Q: Which surface does the binder cover? The target is the Microbotryum protein BZ3500_MvSof-1268-A1-R1_Chr1-3g01718, possibly a single domain of it, and the binder is a nanobody, numbered sequentially.

Target: MLMGSLDCLSHGLKLPATAQLVYCSGQIHSENGPGGTVVVQGSTADKTKMIIGNLEKVLKAGGSSLTQLVKVNIYITSFDFFGEMNEIYNELIPNPKPPRTCVCVKDLPFGAQIEIECTGWTED

Starting nanobody: QVQLQESGGGLVQPGGSLRLSCAASGDISGFLLLGWYRQSPGKQRELVATIAKSGKTFHVYSVKGRFTISRENAKNAWYLQMNSLKPEDTGVYYCHALDEDFEDSWGQGTQVTVSS

Computed backbone of the complex, before any changes:
């Protein structure tokens, strides 16, 4: 059950006792190579798309999907990125939107500007 | 938590302009993010524009080039200049602030109606 909403979030969600949870590690806009992990260049929009795409892969591997989100946590290093990030988020995350937190932090791994973590649900 | 009050809404013809103002009851200079949202009948409240503490602005695609957010810290206020208004811009406009303690504040809303 979803509890109140904005276009980017619901205030809460209640699950049946039979639901299983899929906990996803946070994703940043990076790739691994021979020299280690580096963040990719590009717009805030491109970085957000990459991050959400990576979360979708993890959710699907766990039998969940972007339509089965329980909670999303967003970490940005500056609110300069909020509007553009939020626009892409609203485009890619299906309605109804899950509960969400967004906070500004001092630093993220590898100098990333955005990190998103989520928890999904499934009934299988 | 500050109190926010919108003003400047009204009825306007397509192609017209309005300037919305948000007045805060306290100092906004340290606020992390200021914004404007809108809600059309039967829809959820959606983001329109933001201005960060750094002065960096963002406008959603549907209003980019037509709307401009600005802030005036000395007056504890921020604004939305709305030009080239279209019927689809009709809705209740809410100002929003995120303070240094990550507390959200919302105004009560002001009606903007664009009709011929």
């Amino acid at each position: 059950m979803l509890m109140g909403s904005l276009d980017c979030l619901s205030h809460g969600l209640k699950l049946p006792a039979t639901a299983q949870l899929v906990y996803c590690s946070g994703q940043i806009h990076s790739e691994n190579g021979p020299g280690g992990t580096v963040v990719v260049q590009g717009s805030t929009a491109d970085k957000t798309k990459m991050i959400i795409g990576n979360l979708e892969k993890v959710l699907k591997a766990g039998g969940s999907s972007l339509t089965q989100l329980v909670k999303v946590n967003i970490y940005i290093t500056s609110f300069d990125f909020f509007g553009e990030m939020n626009e892409i988020y609203n485009e890619l995350i299906p309605n109804p939107k899950p509960p969400r937190t967004c906070v500004c932090v001092k630093d993220l791994p590898f100098g990333a500007q955005i990190e998103i973590e989520c928890t999904g649900w499934t009934e299988d | 938590q500050v109190q926010l009050q919108e003003s400047g809404g009204g009825l306007v013809q397509p192609g017209g302009s309005l300037r919305l103002s948000c007045a805060a009851s306290g100092d906004i200079s340290g606020f992390l993010l200021l914004g404007w949202y809108r809600q059309s009948p039967g829809k959820q409240r959606e983001l329109v524009a933001t201005i960060a503490k750094s002065g960096k602005t963002f406008h959603v695609y549907s209003v980019k080039g037509r709307f401009t957010i600005s802030r005036e810290n000395a007056k504890n206020a921020w604004y939305l200049q709305m030009n080239s208004l279209k019927p689809e811009d009709t809705g209740v406009y809410y100002c929003h602030a995120l303070d240094e303690d990550f507390e959200d504040s919302w105004g009560q809303g002001t009606q903007v109606t664009v009709s011929s």

A: The surface in question spans the target's helical region from Phe79 to Glu87, a strand at Val103 and Cys104, and a loop from Gly4 to Leu9. All structures and outcomes here are predictions, with no affinity measurements behind them.

Q: What is the expected effect of mutating the binder's Lys56 to Leu, in CDR2?

A: It is expected to diminish binding. The mutation trades a positive charge for a hydrocarbon, but neither version is reliably placed on the target, so contacts cannot explain the loss. The starting design remains the template.

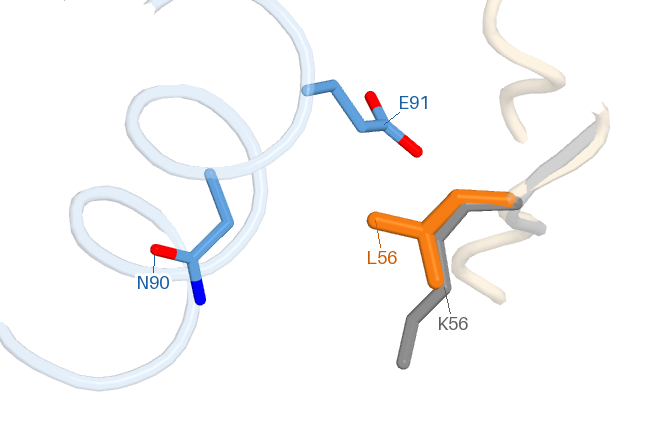
Lys56 to Leu near target Asn90 and Glu91, with the old side chain gray, the new one orange and target residues blue. The close-ups each come from a single predicted structure, whose polar contacts are dashed; the text follows the consensus of the predictions, so the two can differ.

Q: Does the Phe58 to Met variant, also in CDR2, outperform the template?

A: No, it is predicted to underperform. A flexible chain replaces a flat ring, and the binder's position is uncertain with either.

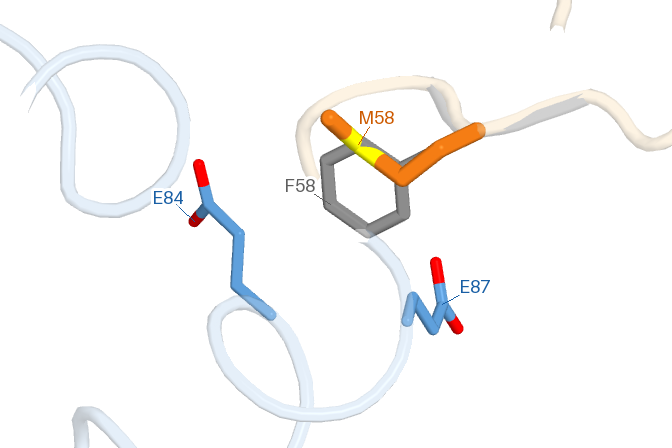
Phe58 to Met near target Glu84 and Glu87.

Q: True or false: Ser54 to Glu, in the same loop, binds about as well as the template?

A: False; it is predicted to bind worse. Glutamate adds length and negative charge, but neither model is firm enough to show a clash.

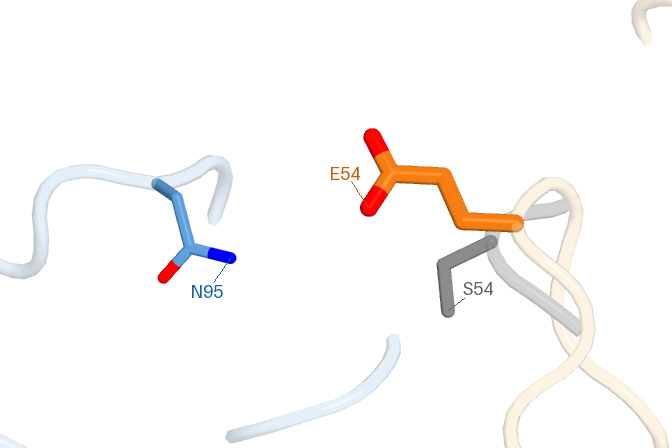
Ser54 to Glu near target Asn95.

Q: Does Leu98 to Phe, in CDR3, leave binding intact?

A: No, it impairs predicted binding. The side chain stays hydrophobic and grows bulkier, with no dependable contacts before or after.

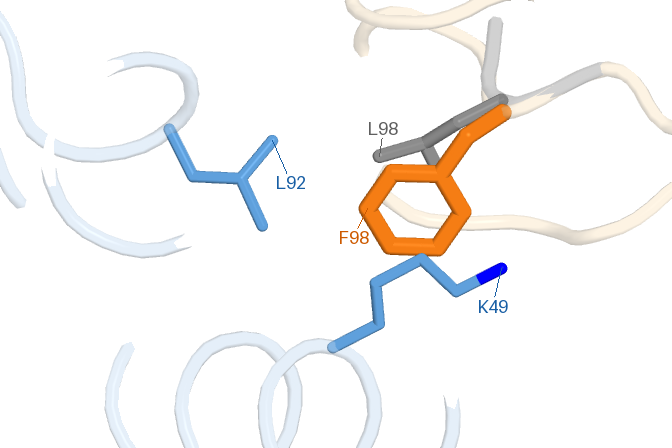
Leu98 to Phe near target Lys49 and Leu92.

Q: Would Thr50 to Ser, in CDR2, strengthen binding?

A: No, binding is expected to weaken. Only a methyl group goes, and the uncertain models leave its role unexplained.

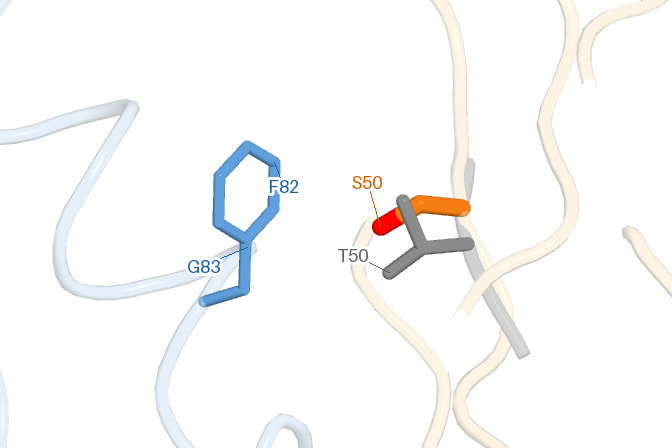
Thr50 to Ser near target Phe82 and Gly83.

Q: What's the verdict on Lys56 to Tyr?

A: Unfavorable, with weaker predicted binding. Like leucine, tyrosine removes the charge, which may matter, though neither design docks convincingly.

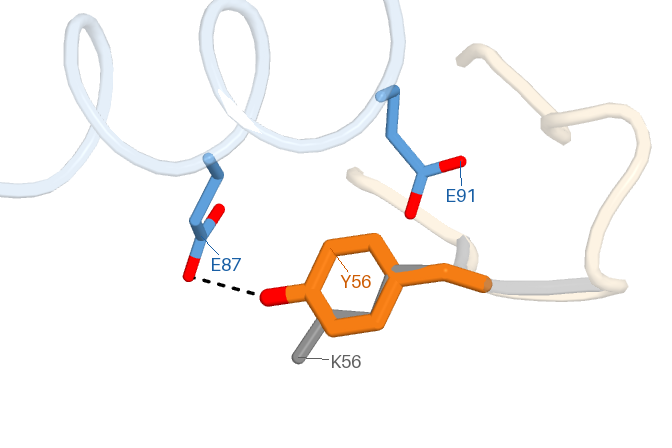
Lys56 to Tyr near target Glu87 and Glu91.

Q: What should Leu33 to Ile, in CDR1, do?

A: It is expected to reduce binding. The branch moves nearer the backbone, but there is no trustworthy interface in which to judge the fit.

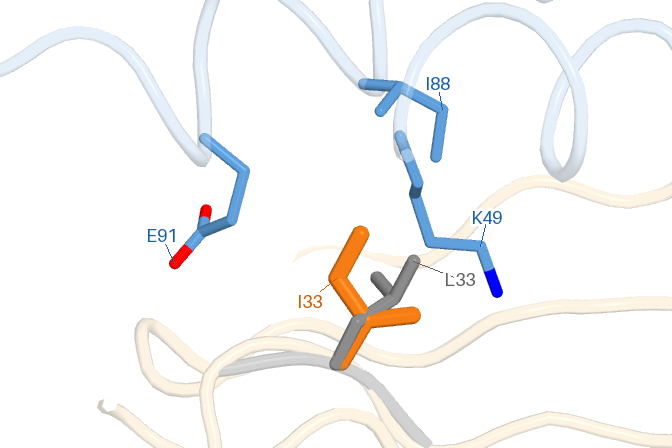
Leu33 to Ile near target Lys49, Ile88 and Glu91.

Q: Does Phe58 to Ser beat the template?

A: No, it is predicted to fall behind. Placement stays unresolved, though serine and methionine both give up the aromatic ring.

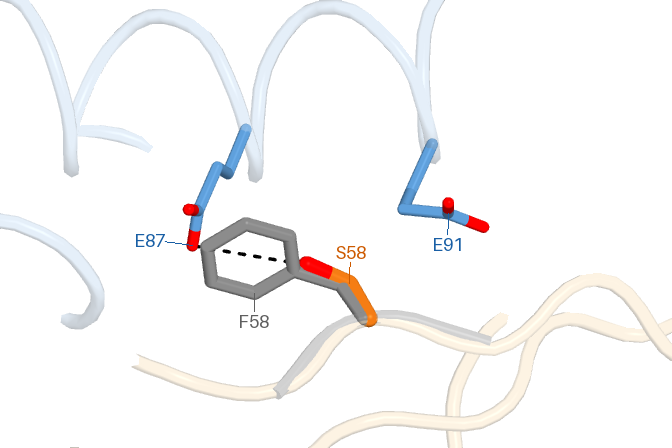
Phe58 to Ser near target Glu87 and Glu91.

Q: Is it true that Leu32 to Gln, in CDR1, makes little difference?

A: No, predicted binding improves. The binder now settles into a definite position, with Gln32 against the target's Phe79. Glutamine may suit this spot because it can lie along a ring while keeping its polar tip in water. This variant becomes the template.

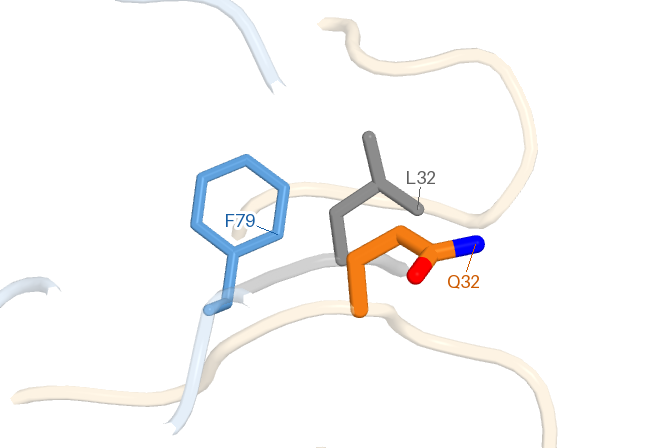
Leu32 to Gln near target Phe79.

Q: Does binding survive Phe58 to Ile on this template?

A: It is predicted to suffer badly. Phe58 rests against the target's Gly83, Glu84 and Glu87, and with isoleucine the docking becomes uncertain. Glycine has no side chain, so it probably leaves a flat patch of helix that suits a ring.

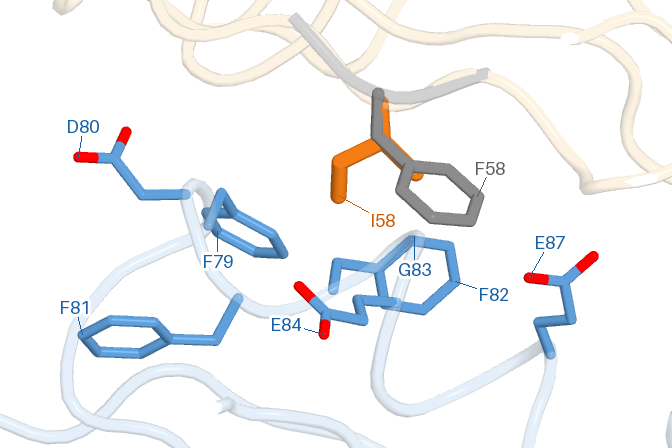
Phe58 to Ile near target Gly83, Glu84 and Glu87.

Q: Would Phe58 to Lys make binding stronger?

A: No, it is expected to become far weaker. Lysine could in principle pair with the target's glutamates, yet the defined interface is lost. Charge apparently cannot replace the ring's packing.

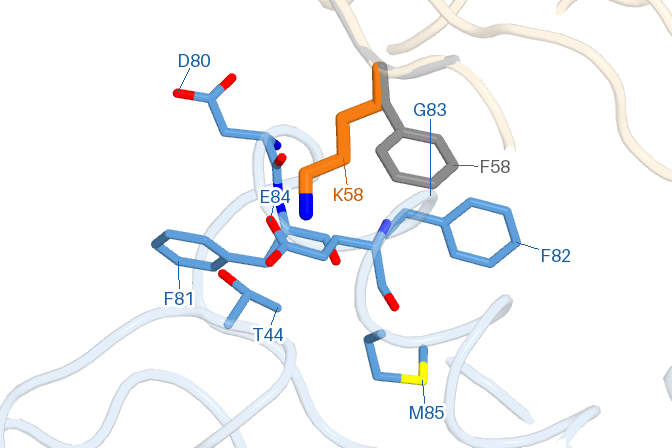
Phe58 to Lys near target Asp80, Gly83 and Glu84.

Q: And the verdict on Thr57 to Ile, in CDR2?

A: Favorable, with stronger predicted binding. Neither residue touches the target consistently, so contacts don't explain the gain. Isoleucine might steady the strand that carries Phe58. It joins Gln32 in the template.

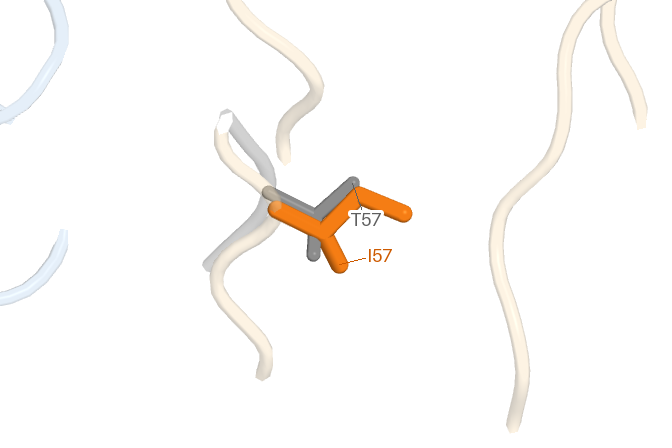
Thr57 to Ile, with no target residue close enough to draw.

Q: What effect is expected from Phe58 to Leu?

A: A large drop in predicted binding. The ring's contacts with target Gly83, Glu84 and Glu87 give way to an unreliable placement. With all the replacements tried here faring worse, the position seems to need phenylalanine's shape as well as its hydrophobicity.

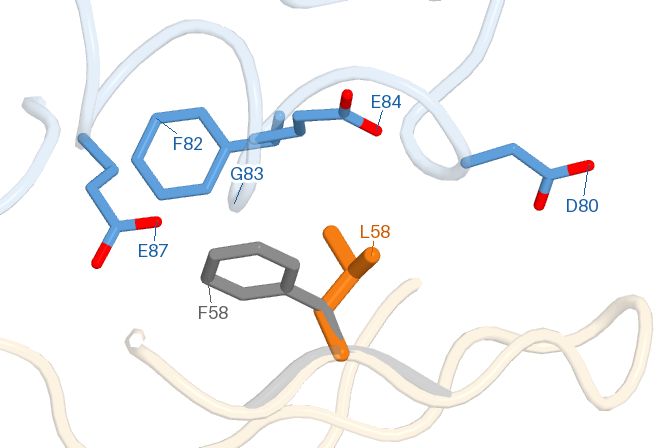
Phe58 to Leu near target Gly83, Glu84 and Glu87.

Q: Does Asp104 to Asn, in the binder's CDR3, outperform the template?

A: No, it is predicted to do far worse. Asp104 only grazes the target's Met1 and Leu2, yet the variant has no dependable binding position. Such light contact doesn't account for the loss, though the charge may help shape the loop.

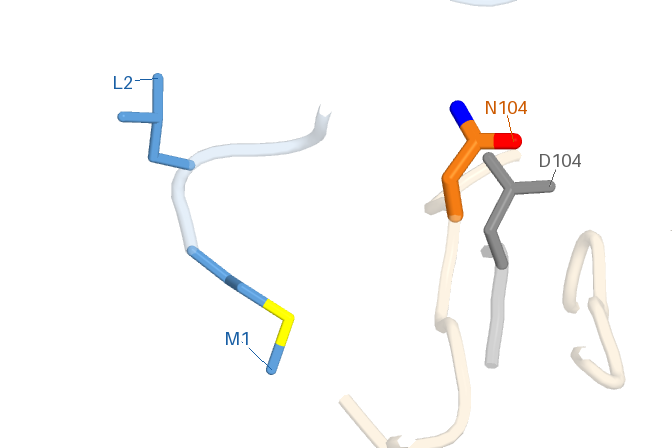
Asp104 to Asn near target Met1 and Leu2.

Q: True or false: Leu33 to Phe and the template bind about equally?

A: False; the variant is predicted to bind much worse. Leu33 nestles against target Phe79 and Phe82, and the larger ring leaves the docking in doubt. Since isoleucine also fared worse, the fit probably depends on leucine's particular shape.

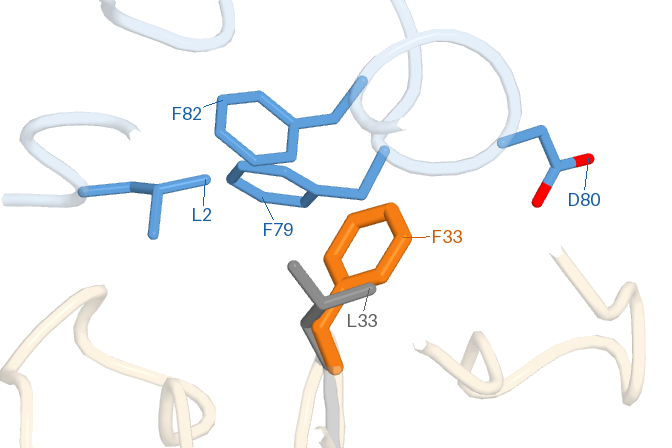
Leu33 to Phe near target Phe79 and Phe82.

Q: Does Phe102 to Gln, in CDR3, preserve binding?

A: Yes, and it improves it in the predictions. Phe102 leans on the target's Phe79. Glutamine keeps that contact, reaches Cys104 and hydrogen-bonds to its backbone. That bond, which phenylalanine's side chain cannot make, is the likely gain. The template now carries Gln102 too.

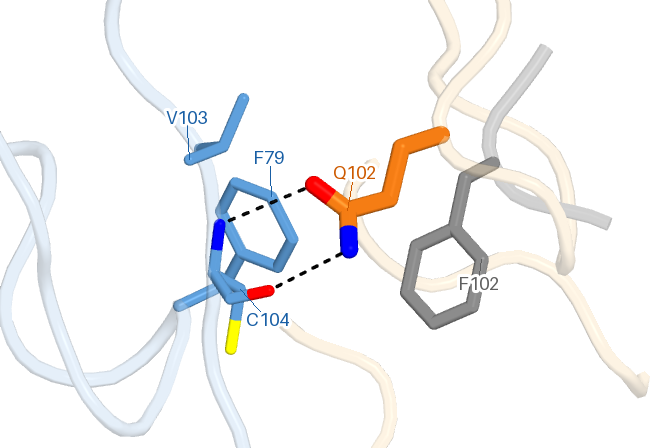
Phe102 to Gln near target Phe79, Val103 and Cys104.

Q: Would binding strengthen with Gly30 to Asp, in CDR1?

A: No, it is expected to stay about the same. Neither residue makes lasting contact with the target, so the added charge probably faces water. The template keeps glycine.

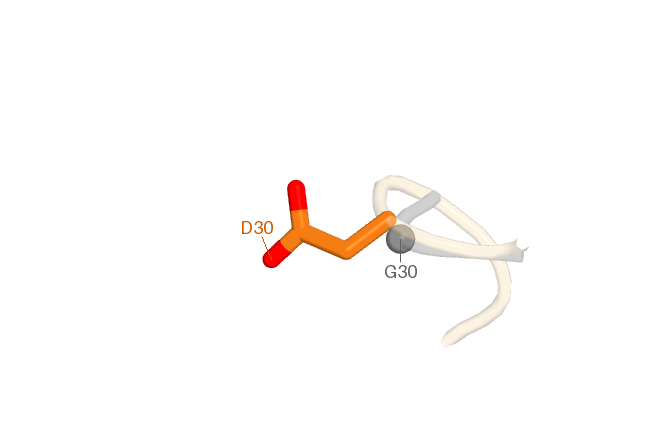
Gly30 to Asp, with no target residue close enough to draw.

Q: What's the verdict on the neighboring Phe31 to Tyr?

A: Indifferent, with no real predicted change. Neither ring engages the target steadily. Elsewhere the binder's Ala52 comes against target Asp80, without evident benefit, and the template stays as it is.

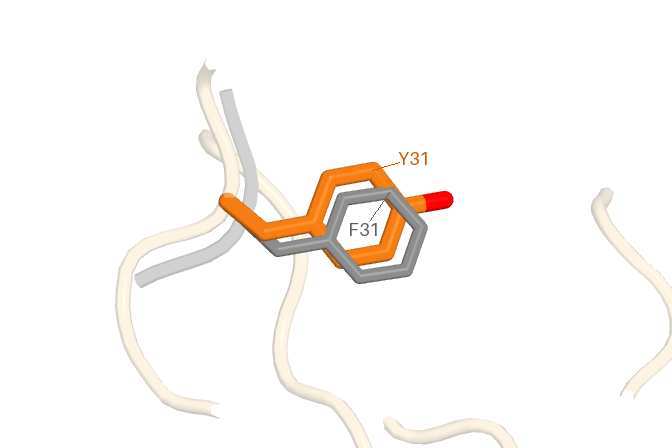
Phe31 to Tyr, with no target residue close enough to draw.

Q: Which design is best overall?

A: The one combining Leu32 to Gln, Thr57 to Ile and Phe102 to Gln. It is predicted to bind far better than the start, with a confidently modelled interface.

Final nanobody: QVQLQESGGGLVQPGGSLRLSCAASGDISGFQLLGWYRQSPGKQRELVATIAKSGKIFHVYSVKGRFTISRENAKNAWYLQMNSLKPEDTGVYYCHALDEDQEDSWGQGTQVTVSS

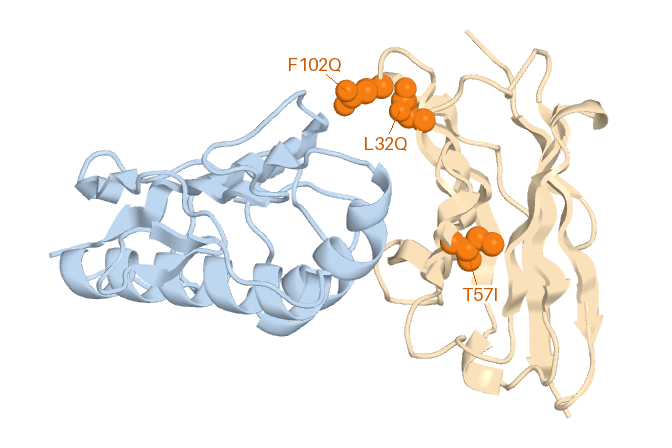
The final complex, with the target pale blue, the binder pale orange and the mutated side chains as orange spheres.

Q: What does this target want from a binder?

A: The predictions favor close cover of its aromatic patch. The binder's Gln32, Leu33, Leu98 and Gln102 gather around target Phe79, while Leu33 and Leu47 meet Phe82. Leucine is preferred at 33 and 98, and glutamine at 32 and 102, where it combines packing with a polar tip. Gln102 uses that tip to bond to the backbone of target Cys104.

Along the helix, the models favor phenylalanine at binder position 58, over Gly83 and between the glutamates. Ser54 hydrogen-bonds to target Asp80 and Lys56 lies against it, which in hindsight may explain why adding an acid or removing the lysine fares worse. The backbone of the binder's Tyr61 bonds to target Glu87.

The framework holds the target's loop. Binder Tyr37, Gln44, Arg45 and Trp106 surround Leu6, with hydrogen bonds from Gln44 and Arg45 to the loop's backbone. Binder Glu46 sits near the like-charged target Asp7, a possible liability, but none of these framework positions is varied here.

The predictions also favor the binder's Thr50, Ile57 and Asp104, for reasons the contacts leave open, and tolerate the changes tried at 30 and 31. They argue most strongly against losing the ring at 58, enlarging Leu33 or neutralizing Asp104.